# Minibinder design review: a Paenibacillus STAS-like domain

This site on a STAS-like domain-containing protein from Paenibacillus posed a mixed chemical problem. It offered a strand edge with backbone groups free to pair, a hydrophobic patch, a helix bearing both nonpolar and basic side chains, and loops rich in hydroxyls and amides. A 63-residue minibinder had to cover nonpolar surface without leaving buried polar groups short of partners.

Target sequence: MVIMIRDHVSGCNTNQEGEVIYNLIAPKIEHGQTVTISFKGITSVSTSFLNTAIAPLLEVVSFDSIKRQLKVVESTRFINSMIVKRLNDEITLVRN

Starting binder: QNSLNDWGGSPNPEEDVREFYAAMLSVLEQMEAAAGDPEKLKDLEQAYKEAREAYLEALRAAQ

Folding the sequences together gives this model.
Amino acid sequence: MVIMIRDHVSGCNTNQEGEVIYNLIAPKIEHGQTVTISFKGITSVSTSFLNTAIAPLLEVVSFDSIKRQLKVVESTRFINSMIVKRLNDEITLVRN
Amino acid sequence: QNSLNDWGGSPNPEEDVREFYAAMLSVLEQMEAAAGDPEKLKDLEQAYKEAREAYLEALRAAQ
């Protein structure tokens, strides 16, 4: 299943936008399913968005599970780096 | 690249410099479009700072 982020939010800059995306993907991730998210039409993301969309997945599954189950496509090097950094920072803070 | 394939990071500082600068410009354009929405501008100002810091880190790595 592919979730086009731009179909659900107009940008990736706010906690509210991140909550929308989290609510779409978290049920599948929790149940061991693969989910693909596409950033087509989106050129930047912020930590505010990532804090609510992606980082909370670490409360329900391991980082290894996220690497296997979450596919990120049609992104940019910036978006990729922001996602990786946010997840690594979350693990370092030991919020699990 | 248009997919996240290396969760440990795969540095290419010269490409990062170009793409992170483009992300900065994109945020500036969004800030201009958000004139009159102070709460959205607050979020975008933070997004700009984050993109600028990423860009500066890529510049240092490319030297």

All structures and binding outcomes here were computed, and none was tested by experiment.

In the binder's N-terminal loop, N2 and L4 paired with the target backbone while W7 lay in the hydrophobic patch. Helix 1 presented E15, D16 and E19 to target R77, and helix 2 reached target N13, T14, T47 and F78. Each trial made substitutions in the parent sequence, meaning the best design at that point, and was compared with it. Residues belong to the binder unless marked as the target's.

## The helical face and the loop leading into it

Trial 1 combined S26Y, D43G and A51L and gave a much poorer predicted binder. In the parent sequence, S26 hydrogen-bonded to target T43, D43 rested against target T14, and A51 met target F78. The variant could not be placed reliably, so its contacts were unknown. Larger side chains may have crowded the interface, or glycine may have loosened helix 2.

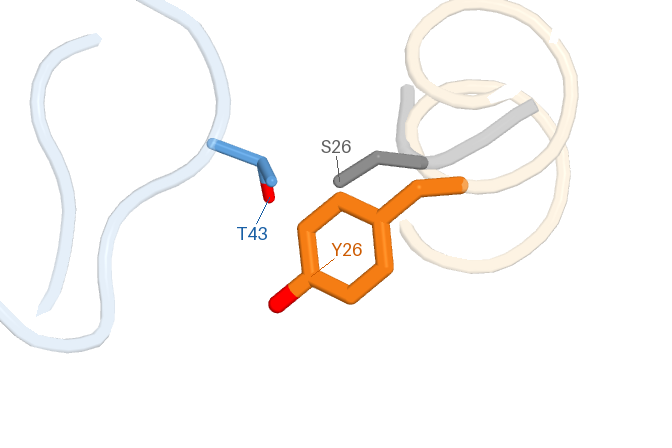
S26Y beside target T43, with the old side chain in gray, the new one in orange and the target in blue. Each close-up shows one of several predicted models, with close polar atoms joined by dashes; the text counts only contacts that most of the models share.

Trial 2, with Q1P, L44H and A51P, was also a far poorer predicted binder. H44 and P51 kept the contacts with target N13 and F78, and P1 settled against target E74, although W7 lost touch with target I66. These modest changes hardly explained the result. Proline lacks the backbone NH that a helix uses, so strain at position 51 was one plausible cause.

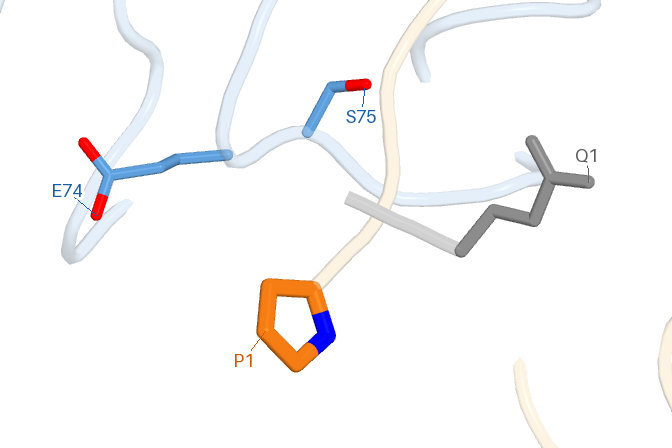
Q1P near target E74 and S75, with the old binder laid onto the new pose.

Q1E, P11Y and N12R made trial 3 a poorer predicted binder. All three positions were peripheral: E1 and R12 gave up faint contacts with target S75 and R77 respectively, and Y11 only grazed that arginine, as proline had. The contacts offered no clear explanation.

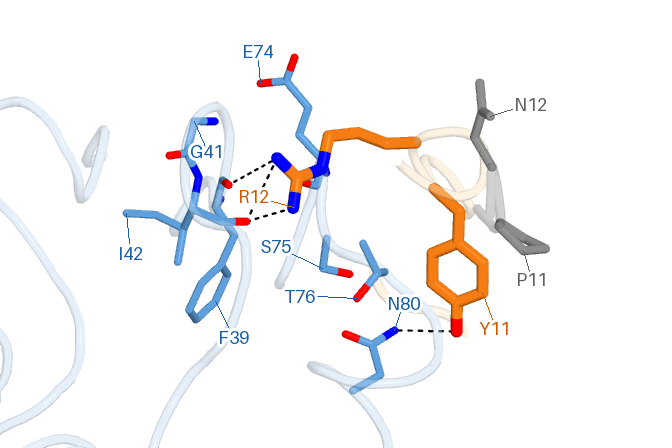
N12R and P11Y, shown with target residues including E74, S75, T76 and N80.

Trial 4 introduced N12Q, E19I and Q30H, and the result was a better predicted binder. Q12 lay against target R77, which the shorter asparagine had only brushed. I19 stayed against that arginine but gave up glutamate's hydrogen bond to its backbone. H30 bonded to the backbone of target S10, where Q30 had bonded to target N13. A23 also gained contact with target T43 and S44, while E15 lost its salt bridge to target R77.

Closer packing may have outweighed the lost polar contacts, since the hydrocarbon stem of arginine can suit a nonpolar neighbour. No substitution was tested alone, and all three passed into the new parent sequence.

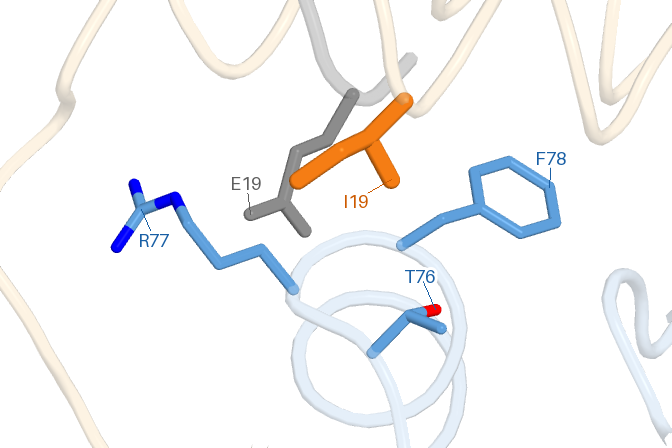
E19I beside target T76, R77 and F78.

## The strand edge

In trial 5, Q1M, L4I and D16F produced a much poorer predicted binder. L4 had paired with the backbone of target V72 and fitted its side chain among target V72, N80, I83 and V84, while D16 had formed a salt bridge with target R77. No dependable pose emerged. Phenylalanine could not supply that charge, and isoleucine, which branches nearer the backbone, may have fitted less well.

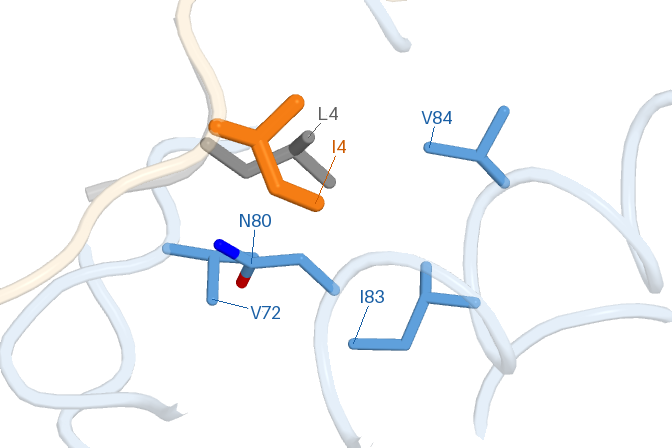
L4I with target V72, N80, I83 and V84.

Trial 6 carried Q1S, L4A and L44E and was a far poorer predicted binder. A4 still touched target V72 and N80 but no longer reached target I83 or V84. Its backbone pairing disappeared, as did that of N2 with target E74, and S1 had no lasting partner. E44 gained a hydrogen bond to target N13. The pattern suggested that the leucine side chain helped hold the loop in register.

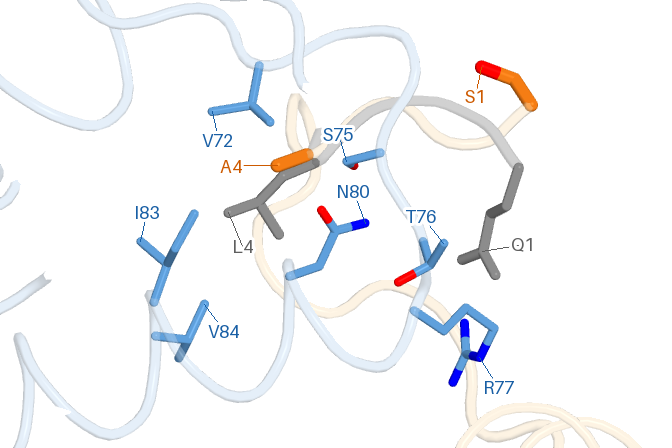
L4A and Q1S near target V72, S75, N80, I83 and V84.

With Q1Y, L4V and F20L, trial 7 yielded a poorer predicted binder. V4 reached target V72, N80 and V84 but missed target I83, and the backbone bonds from positions 2 and 4 were lost. Y1 skimmed the strand, and L20 kept the contact with target F78. Again, a shorter residue at position 4 accompanied the loss of pairing.

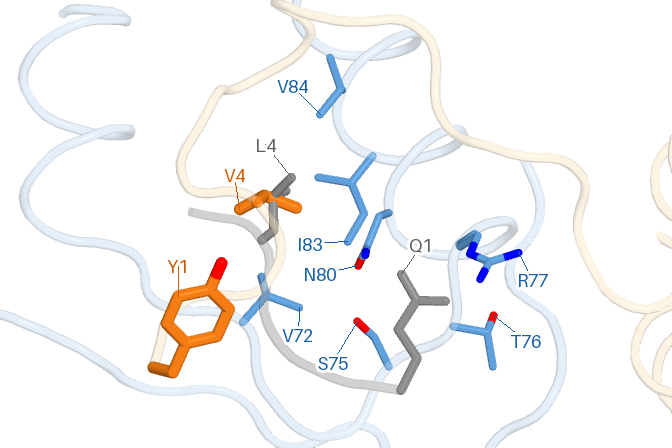
L4V and Q1Y near target V72, S75, N80, I83 and V84.

## The surface around target F78 and T47

Trial 8 tested F20H, D43E and L44M, giving a much poorer predicted binder. Each position kept its main partners: H20 met target F78, E43 target T14 and N15, and M44 target N13. However, position 43 left target S48, A51 left target F78, and A23 left target T43. The longer side chains on helix 2 may have disturbed the fit, or polar histidine may have suited the target's aromatic ring less well.

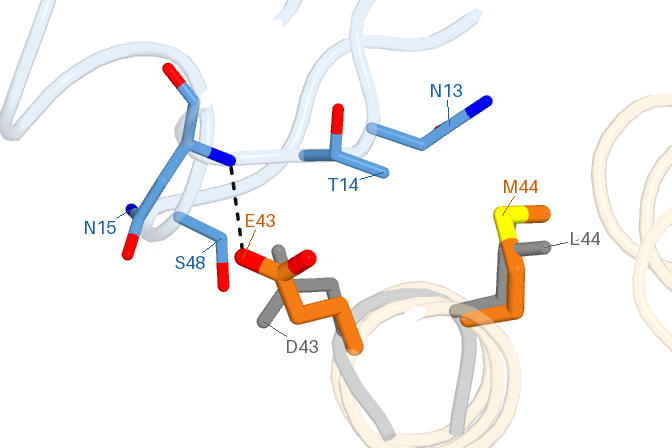
D43E and L44M with target N13, T14, N15 and S48.

F20R, E50L and A54R, in trial 9, made a far poorer predicted binder. E50 had hydrogen-bonded to the side chain and backbone of target T47, while F20 and A54 lay against target F78. The variant adopted a different pose, with L50 against target Y22, N23 and P27 and both arginines at target E19. Putting large charges on a nonpolar contact while removing a polar anchor probably disfavored the original site.

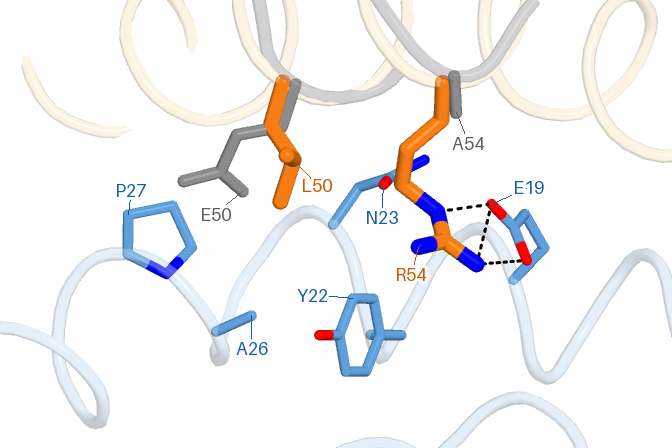
E50L and A54R with target E19, Y22, N23 and P27.

Trial 10 brought in Q12R, D16T and E50H and was a much poorer predicted binder. The pose shifted, and positions 12 and 16 both left target R77. T16 touched target K85 but had no charge to pair with it, and H50 bonded to target S48 in place of target T47. Losing the salt bridge and the threonine hydrogen bonds together was a likely cause.

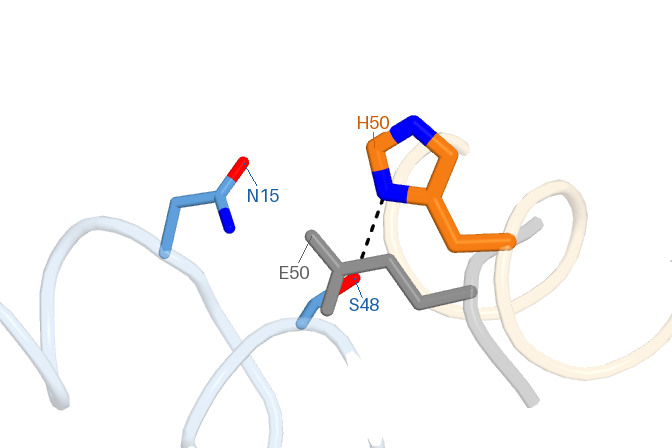
E50H with target N15 and S48.

For trial 11, E15Q, I19V and E50I gave a far poorer predicted binder. E15 and I19 had both rested against target R77, but the variant's placement was too uncertain to interpret. An isoleucine side chain cannot replace the hydrogen bonds from E50 to target T47, which may have contributed.

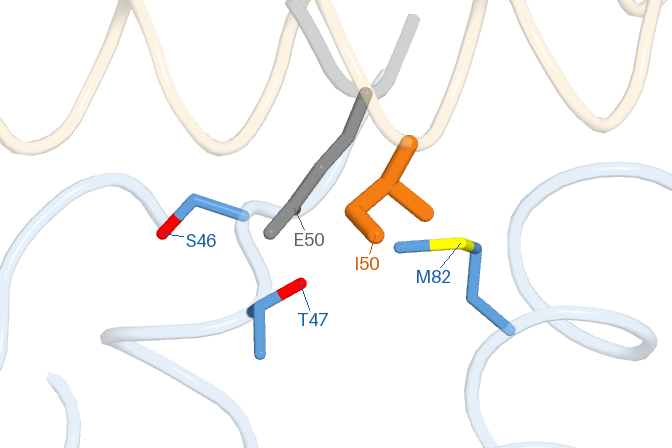
E50I with target S46, T47 and M82.

## The N-terminal loop and the target's polar rim

Trial 12, comprising W7F, Q12K and S26Q, was a poorer predicted binder. W7 had spanned target F63, I66, K67, I83 and L87, whereas the smaller F7 lay against target N80 and V84. N2 and L4 lost their backbone pairing, and K12 left target R77. Q26 gained hydrogen bonds to the backbone of target G41, T43 and S44, which apparently did not make up for the displaced loop.

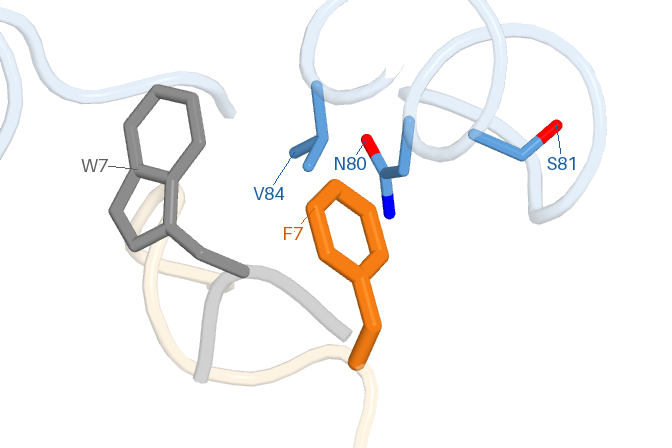
W7F with target N80, S81 and V84.

N2H, Q12Y and H30Y left trial 13 a much poorer predicted binder. H2 and Y30 kept their hydrogen bonds to the target backbone and even added packing. Meanwhile, position 12, E15 and binder S10 all lost contact with target R77, and A23 left target T43. The bulkier rings may have gained local contact at the expense of the wider fit.

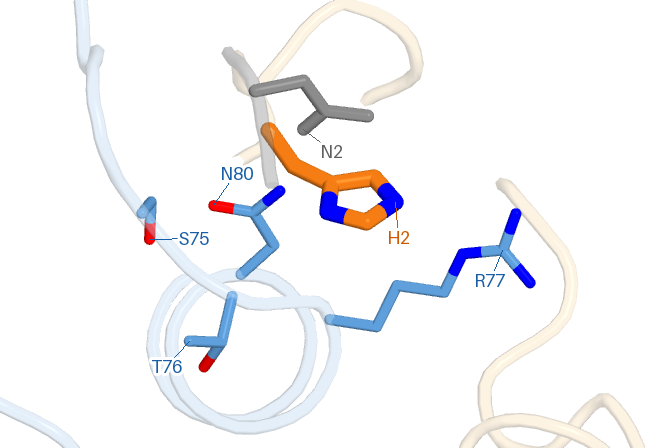
N2H beside target S75, T76, R77 and N80.

Trial 14 combined G8S, E50K and A51D to give a better predicted binder. The pose shifted, and position 51 moved from target F78 to target S46 and T47. There D51 took over the hydrogen bonds that E50 had made to the threonine's backbone and side chain, while K50 simply lay against it. S8 only brushed target V84 and N88. Elsewhere, the W7 backbone bonded to target N88, E15 regained its salt bridge with target R77, and D16 reached target K85, although Q12 left target R77 and W7 left target I83.

Moving the carboxylate one position along helix 2 may have preserved the polar anchor while letting the helices settle more favorably. The individual effects were not separated, and all three substitutions joined the parent sequence.

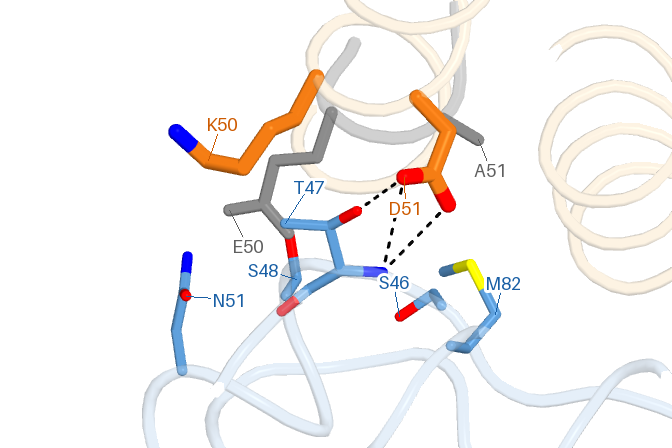
E50K and A51D with target S46, T47, S48, N51 and M82.

In trial 15, N2E, S3M and D6Q resulted in a far poorer predicted binder. E2 lost the pairing with target E74 and S75, and Q6 had no stable contact. M3 lay against target V72, while L4 lost both its backbone bond and its packing there. Repulsion between E2 and target E74, or competition from methionine, could have unseated the loop.

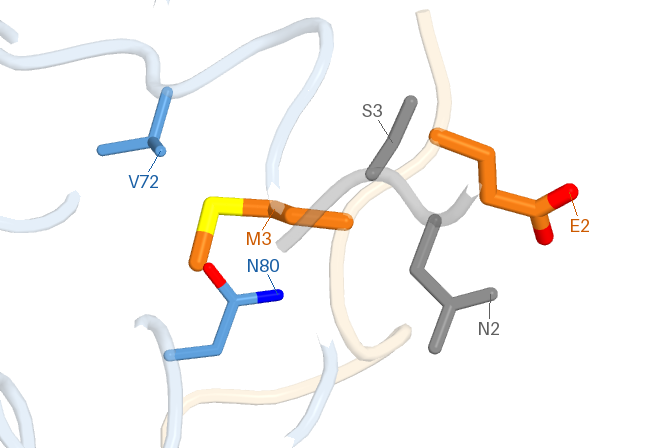
N2E and S3M with target V72 and N80.

## The helices across the site

Trial 16 used N2Q, I19E and A47G and proved a much poorer predicted binder. Q2 preserved the backbone pairing. In the parent sequence, I19 now lay among target F78, S81 and M82, but glutamate kept only the phenylalanine contact, and D16 lost its salt bridge to target K85. A charge probably suited this largely nonpolar spot less well. G47 made little contact, like the alanine before it, but may have destabilized helix 2.

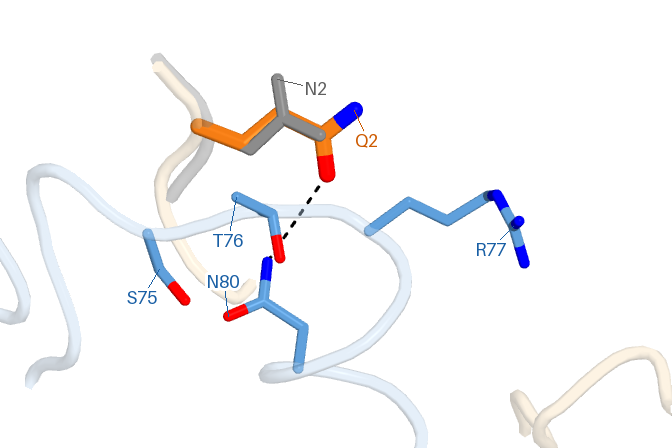
N2Q beside target S75, T76, R77 and N80.

D16G, R18V and L44V made trial 17 a far poorer predicted binder. R18V removed a like charge near target R77, but D16G removed the partner of target K85, and L44V shortened a side chain lying against target N13 and T14. The complex could not be modelled with confidence. Glycine and valine both favor helices less than leucine or arginine, so the fold may also have suffered.

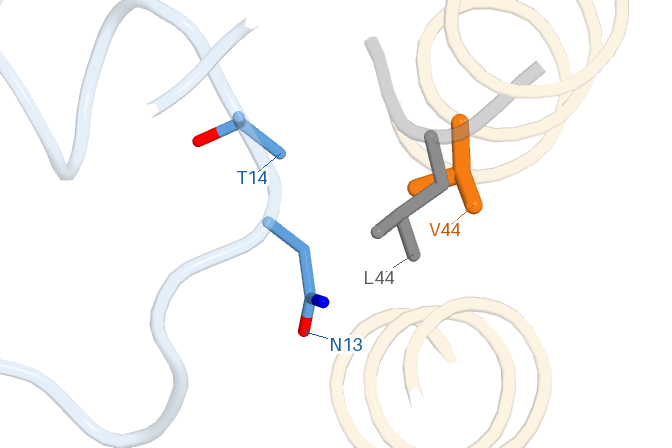
L44V near target N13 and T14, with the variant laid onto the earlier pose.

Trial 18 placed serines through A22S, H30S and D51S, producing a much poorer predicted binder. A22 had touched target F78, H30 had bonded to target S10 and N13, and D51 had bonded to target T47. No trustworthy placement was found. Serine may have been too short to replace histidine and too weak an acceptor to replace aspartate.

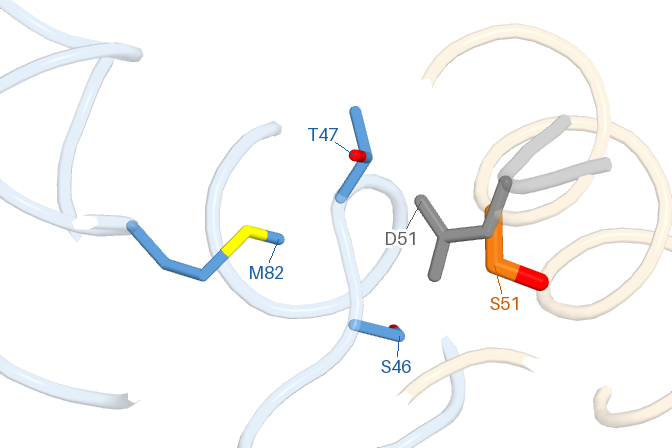
D51S near target S46, T47 and M82, with the variant laid onto the earlier pose.

With N2Q, A23G and D43F, trial 19 was a far poorer predicted binder. D43 had touched target T14 and hydrogen-bonded to target Q16, while A23 had made only glancing contacts. The variant's pose was unresolved. Because Q2 had kept its pairing in trial 16, suspicion fell more on a glycine within helix 1 or a phenyl ring on a polar surface.

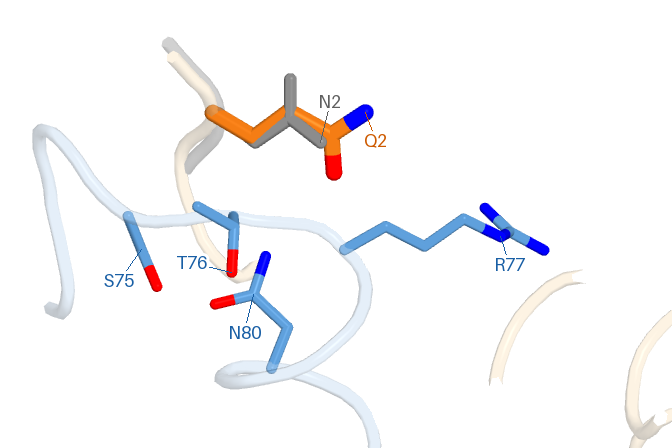
N2Q with target S75, T76, R77 and N80.

## The interface as a whole

The best design came from trial 14 and carried G8S, N12Q, E19I, Q30H, E50K and A51D. It was a far better predicted binder than the starting design, with a confidently modelled interface.

Final binder: QNSLNDWSGSPQPEEDVRIFYAAMLSVLEHMEAAAGDPEKLKDLEQAYKKDREAYLEALRAAQ

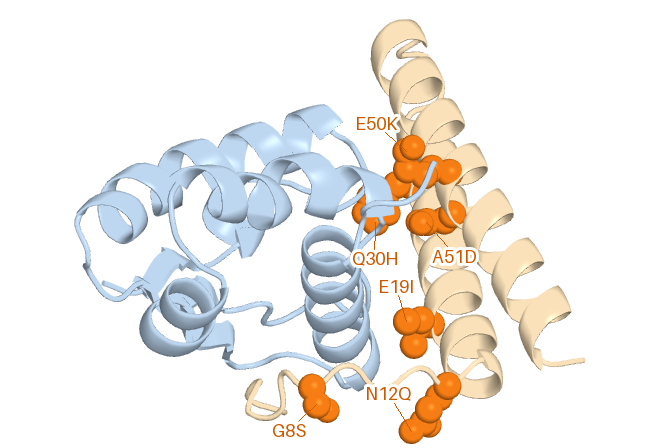
The final complex, with the target in pale blue, the binder in pale orange and side chains that differ from the start as orange spheres.

Because substitutions always came in groups, the preference at each position remained an inference. The predictions favored an N-terminal loop paired with the backbone of target V72, E74 and S75, held by leucine at position 4 and by tryptophan at position 7 against target F63, I66 and L87. On helix 1, they favored nonpolar residues at 19, 20 and 22 over target F78 and M82, with acids at 15 and 16 for target R77 and K85. On the polar side, they favored histidine at 30 for target S10 and N13, aspartate at 43 and leucine at 44 near target T14, and a carboxylate for target T47, best supplied by D51 alongside K50.

The predictions disfavored designs that shrank L4 or W7, put charges at 19 or 20, introduced glycine or proline into the helices, or left target T47 without an acidic partner. New local contacts did not yield a better predicted binder when the N-terminal loop lost its pairing.